# A helical minibinder against Meloidogyne proteasome subunit 4

The target was the 26S proteasome non-ATPase regulatory subunit 4 of Meloidogyne. Its site combined a helix bearing both hydrophobic and charged side chains with a neighbouring strand, further helices and acidic loops.

Target sequence: MSQESTMICIDNSEWMRNGDLPPTRFNCQQEAVRALVHYKLRSNPENAVGLISLANRVEVLNSLLTDDRKLMVRLHSLEINGSTKIFPGVKTAYLALKHRKIRTHKMRIIVFVGSPLDQLLTEKEEFLKFAKKLKKEKVNADFVLFGEAMAENNQIVSDFINILNGPDGQGSHLLVVLTGDIKLYDAILRSPICDGGGNIGAGVDFGINEEDDPELAMALRISLEEQRIRQQGEGDNA

The starting binder, 78 residues forming two helices: SYRESLRELIKEVEDFLAHVKAKRERVIKEQNAQVEKYKNYPNIHEVAKEAKEYRVGKLEAIIEHLEGILERTKERLQ

Predicted starting complex, target first:
Amino acid sequence: MSQESTMICIDNSEWMRNGDLPPTRFNCQQEAVRALVHYKLRSNPENAVGLISLANRVEVLNSLLTDDRKLMVRLHSLEINGSTKIFPGVKTAYLALKHRKIRTHKMRIIVFVGSPLDQLLTEKEEFLKFAKKLKKEKVNADFVLFGEAMAENNQIVSDFINILNGPDGQGSHLLVVLTGDIKLYDAILRSPICDGGGNIGAGVDFGINEEDDPELAMALRISLEEQRIRQQGEGDNA
Amino acid sequence: SYRESLRELIKEVEDFLAHVKAKRERVIKEQNAQVEKYKNYPNIHEVAKEAKEYRVGKLEAIIEHLEGILERTKERLQ
Repeated sequence: MSQESTMICIDNSEWMRNGDLPPTRFNCQQEAVRALVHYKLRSNPENAVGLISLANRVEVLNSLLTDDRKLMVRLHSLEINGSTKIFPGVKTAYLALKHRKIRTHKMRIIVFVGSPLDQLLTEKEEFLKFAKKLKKEKVNADFVLFGEAMAENNQIVSDFINILNGPDGQGSHLLVVLTGDIKLYDAILRSPICDGGGNIGAGVDFGINEEDDPELAMALRISLEEQRIRQQGEGDNA
Repeated sequence: SYRESLRELIKEVEDFLAHVKAKRERVIKEQNAQVEKYKNYPNIHEVAKEAKEYRVGKLEAIIEHLEGILERTKERLQ
């Protein structure tokens, strides 16, 4: 895995109180951001991750760090407040990446949005022009749109990603997560954002999210019971 | 006894396998509805299809695993 610096933009707007992703959009996003940070830092211990909050006032929560404990403390303490400032957030994330200490790192912005995109439409031309700047600067960007309201008016984000990738590129991604049917962190871990789930595997993996998957947990218990009985039979034959 | 333990495992696996297969059918139905709901939104439609593949595939992997246990355990009982 190549070494990468990633700025993660977090939607802490009032829309995050919505329970269409149980228990709330905010809780699901926090879980997803935690999983994503863990994935990035396990993929390469030299990877660095920073956090930005988007609502009310764009705020850099952490600069680029390799210490997930500090990132998790800040993530856990983040409060819901106000409305999302997507484009200012993306610009701030870009500036943070430009000032990264390790200049050989690839640059990535990952933007979580669970609120309406209306404010972005008023800045559409400048937003799409910024995609051209990011492409020139070799910055990849992923957008994670979550919640039922995100089924509409997402074309501007799709256009942004298409410009950023160009005709031959695939480094930037749009992920839209439907309400109620899949955990947000699972969707991200399985997506191209996390290499299509290559580290999670296509085979049977009974260790992932055992607490949240009672069928998987039971299958694991049955597997252990089979092993115990098999050992019993081998002992009897000895 | 060893043979009694094998028979008990077979029953447990058969009961649980029926449960997982029933859940698989419910998840397929639910996920197909989501795929249809978003068929006219290409970016979302593709995500809906991927979510179906993920959720159904996980249950199918569990079923295959349990079927393997069941087959092996029945062979040992013979």

All structures and binding outcomes here were computed, not measured. Each trial mutated the parent sequence, meaning the best design so far, and mutations were carried forward only where stated.

## The target helix and the strand beside it

In trial 1, the p.Lys23Arg + p.Ile69Asn variant showed far poorer predicted binding. Binder Lys23 had formed a salt bridge with target Glu215, and binder Ile69 had rested against target Ile222 and Glu226. The variant could not be placed reliably, so lost hydrophobic packing was only a possible explanation.

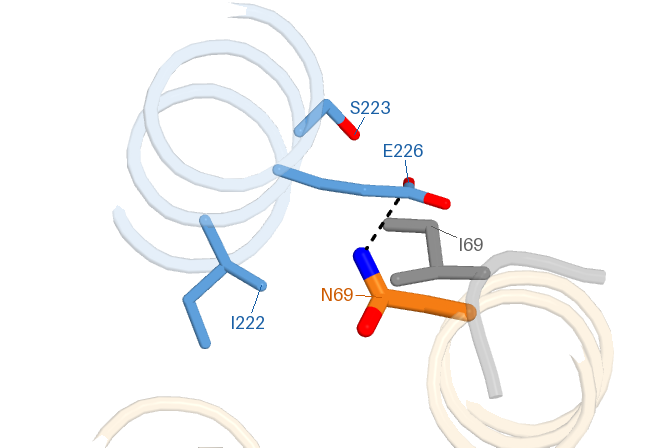
Binder p.Ile69Asn, with the old side chain gray, the new one orange, and target Ile222, Ser223 and Glu226 blue. Throughout, dashed lines are the polar contacts of just the one model drawn; the text counts only contacts that most of the models share.

Trial 2, p.Gln31Ser + p.Ile44Val, brought essentially no predicted change from the parent sequence. Neither residue at binder position 31 engaged the target steadily. The shorter Val44 only grazed target Val176, but binder Tyr41 gained packing against target Ala151 and Glu152, perhaps compensating.

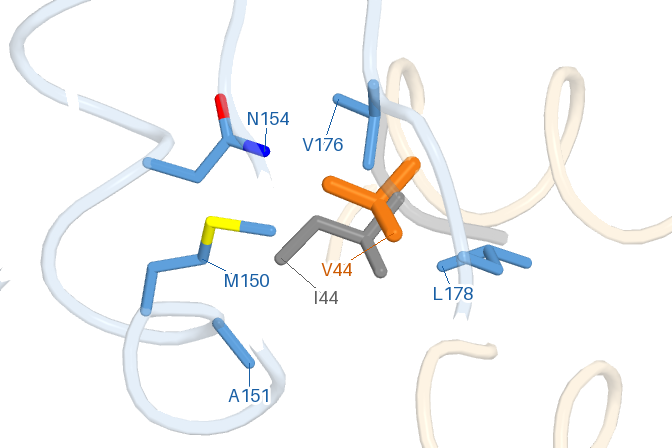
Binder p.Ile44Val beside target Asn154, Val176 and Leu178.

In trial 3, p.Ser1His + p.Ile69Arg was predicted to hinder binding severely. Binder Ser1 had made no steady contact, and the variant's placement was uncertain. This second polar replacement of Ile69 suggested that target Ile222 needed a hydrophobic partner, although neither was tested alone.

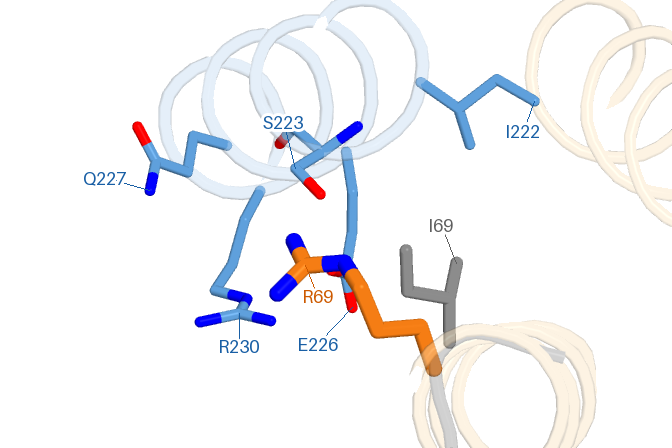
Binder p.Ile69Arg, laid onto the earlier design's pose, near target Ile222, Glu226 and Arg230.

The p.Ser5Thr + p.Arg72Leu variant of trial 4 showed poorer modelled binding. Binder Ser5 had touched target Ile229, while binder Arg72 had paired with target Glu226. Leucine cannot form that salt bridge, but without a dependable structure the cause stayed unresolved.

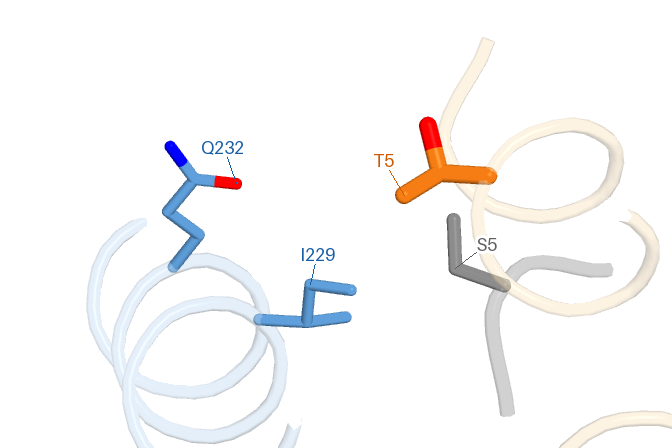
Binder p.Ser5Thr beside target Ile229 and Gln232.

Trial 5, p.Phe16Leu + p.Val47Ile, was a predicted regression from the parent sequence. Binder Phe16 had covered target Glu215, Met218, Ala219 and Ile222; leucine no longer reached Glu215. The binder shifted, and its residue 47, formerly brushing target Val176, met target Phe206. Either the lost ring or the added bulk could have been responsible.

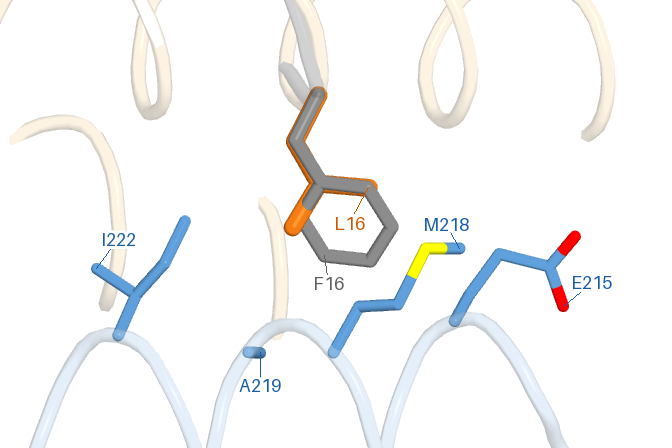
Binder p.Phe16Leu, with the old binder laid onto the new pose, near target Glu215, Met218 and Ile222.

In trial 6, p.Val47Ala + p.Ala51Gln helped predicted binding, and this variant became the parent sequence. Marginal contacts became steady packing, binder Ala47 against target Val176 and binder Gln51 against target Ile182. Binder Gln34 also gained hydrogen bonds to target Thr179. Alanine may have allowed a closer fit while glutamine added reach, but their contributions were not separated.

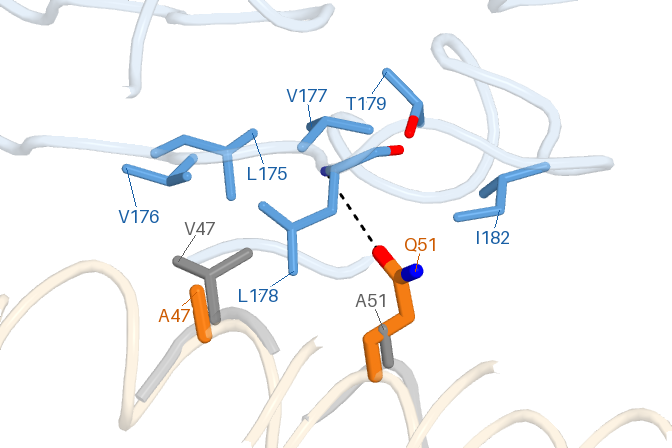
Binder p.Val47Ala + p.Ala51Gln beside target Val176, Leu178, Thr179 and Ile182.

## The binder's ends and the acidic patches

The p.Tyr2Thr + p.Arg76Val variant of trial 7 showed roughly unchanged computed binding. Binder residue 2 kept target Gly233 and traded packing on Ile229 for a hydrogen bond to Asp236. Binder residue 76 lost its salt bridge with target Glu226 but also escaped the like charge of Arg230, so the effects may have cancelled.

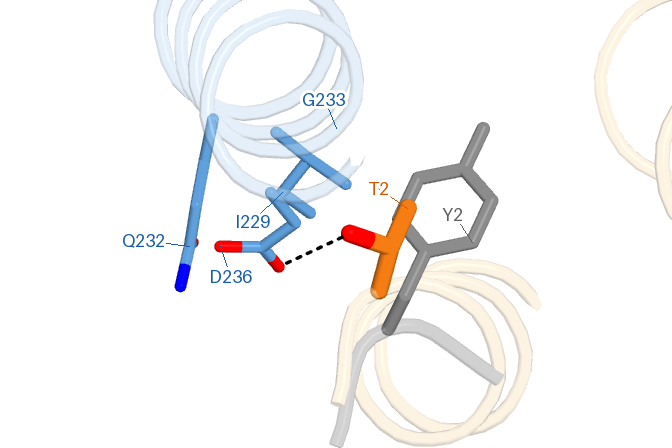
Binder p.Tyr2Thr beside target Ile229, Gly233 and Asp236.

Trial 8, p.Tyr54Ala + p.Arg76Gln, was a large predicted regression. Binder Tyr54 had hydrogen-bonded to target Asp186 and leaned on Arg190, whereas neither new residue held a steady contact. Since losing binder Arg76 had been tolerated in trial 7, removing the tyrosine seemed the likelier cause.

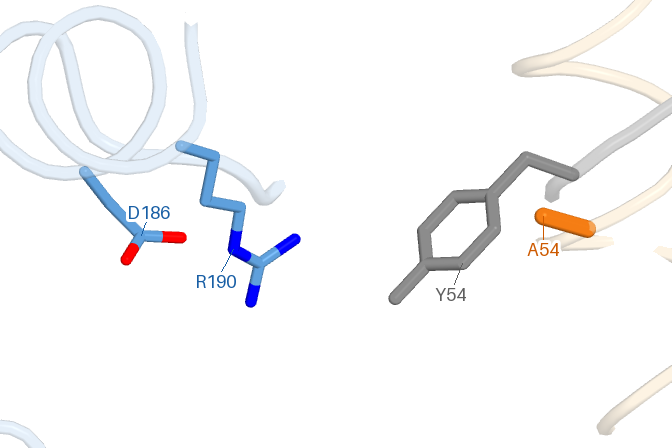
Binder p.Tyr54Ala beside target Asp186 and Arg190.

In trial 9, p.Val35Ile + p.Lys58Arg helped modelled binding, and both mutations joined the parent sequence. Binder position 35 had no steady target contact before or after. Arg58 kept lysine's salt bridge with target Asp213 and added packing against Ile208. Its broad guanidinium group plausibly served both roles, though an indirect effect of binder Ile35 remained possible.

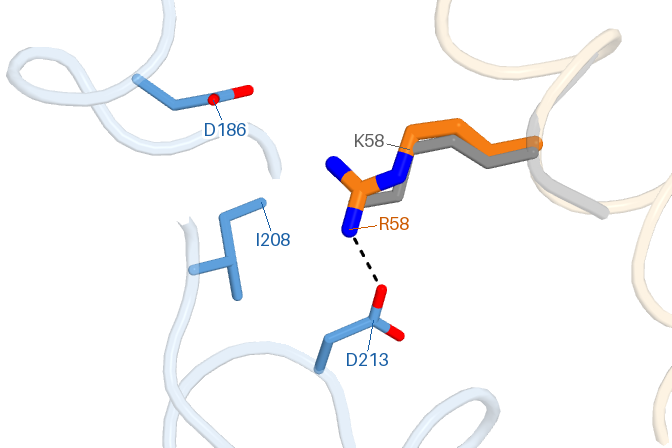
Binder p.Lys58Arg beside target Asp186, Ile208 and Asp213.

## The aromatic contacts and the binder's loop

The p.Phe16Tyr + p.Tyr54Phe variant of trial 10 showed poorer predicted binding. With an added hydroxyl, binder residue 16 lost target Ala219. With its hydroxyl removed, binder residue 54 still lay against target Ile182 and Arg190 but lost hydrogen bonds to Asp186 and Arg190. Either change in polarity could have mattered.

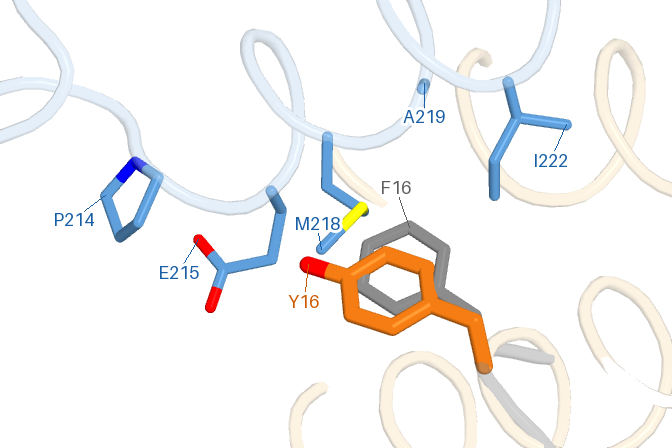
Binder p.Phe16Tyr beside target Glu215, Met218, Ala219 and Ile222.

Trial 11, p.Val13Thr + p.Tyr41Lys, fell far behind the parent sequence in predicted binding. Binder residue 13 only skimmed target Ile222 in either form. In the binder's loop, residue 41 exchanged packing on target Glu152 for a hydrogen bond to the Ala151 backbone. Binder Gln34, Lys37 and Gln51 lost polar contacts, suggesting a wider disturbance.

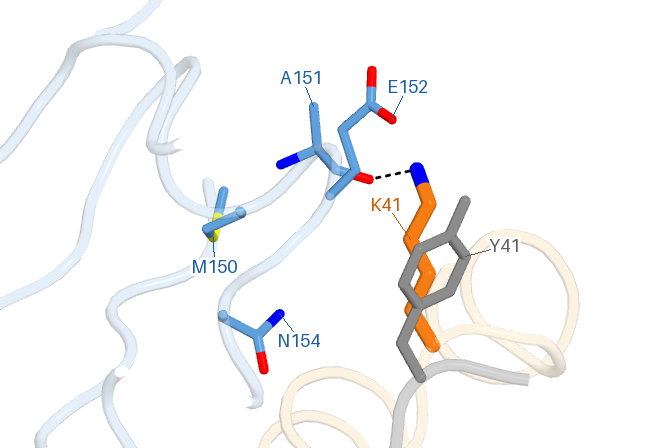
Binder p.Tyr41Lys beside target Ala151 and Glu152.

## The face of the second helix

In trial 12, p.Leu6His + p.Arg58His hindered computed binding. Binder residue 6 still touched target Ile229, though with a more polar side chain. Binder His58 hydrogen-bonded to target Asp213 and met Leu216 instead of Ile208. Histidine is shorter than arginine and mostly neutral, so the lost salt bridge may have contributed.

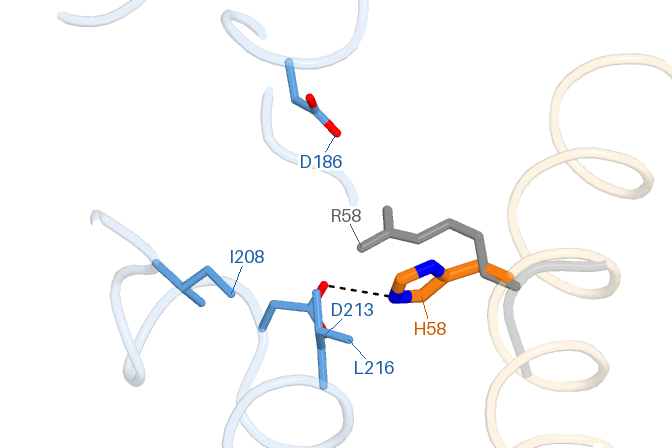
Binder p.Arg58His beside target Ile208, Asp213 and Leu216.

The p.Ala47Val + p.Gln51Glu variant of trial 13 showed far poorer modelled binding. In the parent sequence, Ala47 had touched target Val176, and Gln51 had hydrogen-bonded to the target backbone at Leu178 and Thr179. The binder shifted and both positions disengaged. Glutamate lacks glutamine's donor group and may have been repelled by this acidic region, while valine may have crowded the strand.

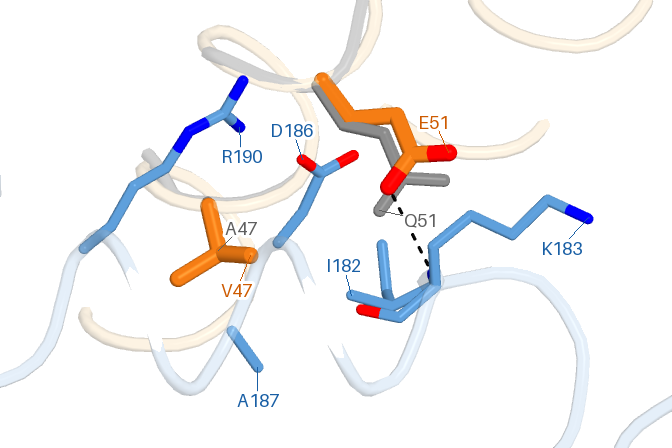
Binder p.Ala47Val + p.Gln51Glu, with the old binder laid onto the new pose, near target Ile182, Lys183 and Asp186.

Trial 14, p.Ala47Val + p.Arg58Lys, was a large predicted step backward. Binder Val47 met target Leu178 instead of Val176, while binder Lys58 kept target Asp213 but lost Ile208. Binder Gln51 also lost its bond to the target Leu178 backbone. Restoring these starting residues together suggested that Ala47, Arg58 or both mattered.

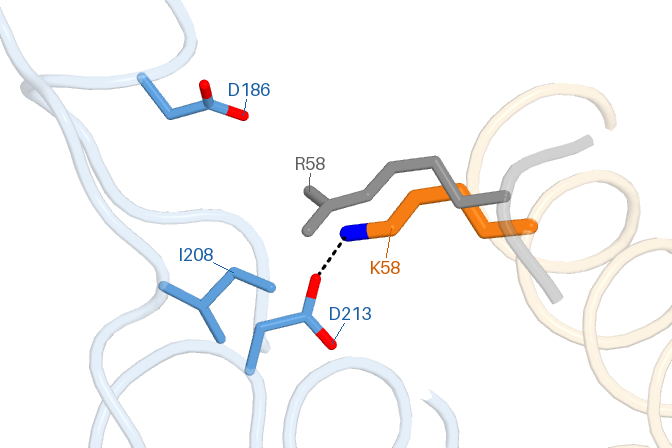
Binder p.Arg58Lys beside target Asp186, Ile208 and Asp213.

In trial 15, p.Tyr41Leu + p.Tyr54Trp was predicted to hinder binding. Binder Leu41 retained contact with target Glu152, but binder Lys37 and Tyr38 lost their bonds to target Glu148. Binder Trp54 covered target Ile182, Asp186 and Arg190 without tyrosine's hydrogen bonds, hinting that packing alone was insufficient.

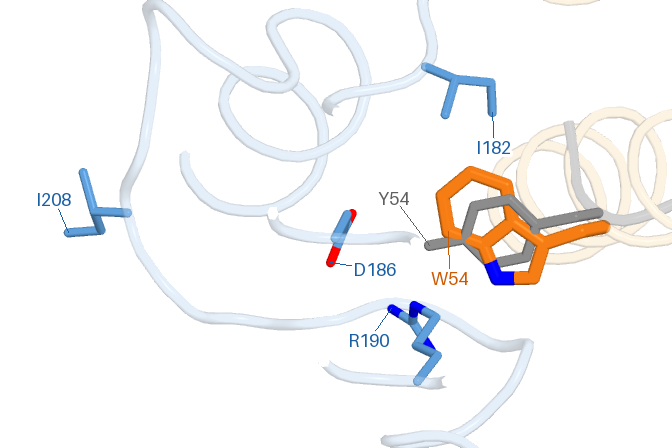
Binder p.Tyr54Trp beside target Ile182, Asp186 and Arg190.

## The whole interface

The best design came from trial 9 and carried p.Val35Ile + p.Val47Ala + p.Ala51Gln + p.Lys58Arg. Its predicted binding was far better than the starting binder's, with moderate confidence in the modelled interface.

Final sequence: SYRESLRELIKEVEDFLAHVKAKRERVIKEQNAQIEKYKNYPNIHEAAKEQKEYRVGRLEAIIEHLEGILERTKERLQ

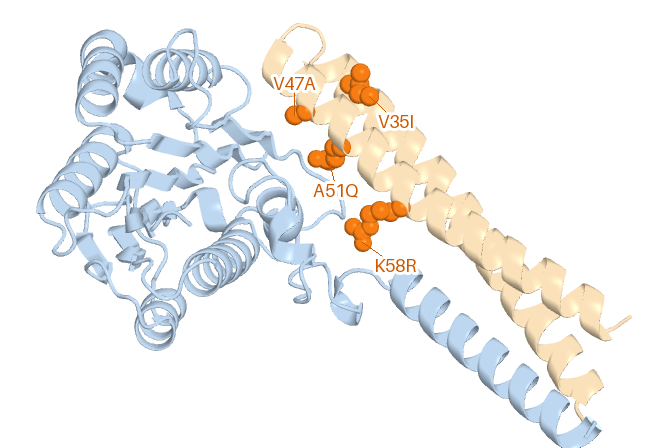
The final complex, with the target pale blue, the binder pale orange and side chains differing from the start as orange spheres.

Along the target helix, the predictions favored hydrophobic binder residues, notably Phe16 and Ile69 around target Ile222 and Leu6 against target Ile229. Beside them, positively charged binder Lys23 and Arg72 paired with target Glu215 and Glu226.

Across the strand and acidic patches, they favored a small residue at binder position 47, a neutral amide at 51, tyrosine at 41 and 54, and arginine at 58. They argued against polar residues at 69, extra bulk at 47, negative charge at 51, and losing the ring or hydroxyl at 54. Because every trial changed two residues, these preferences for individual positions remained inferences.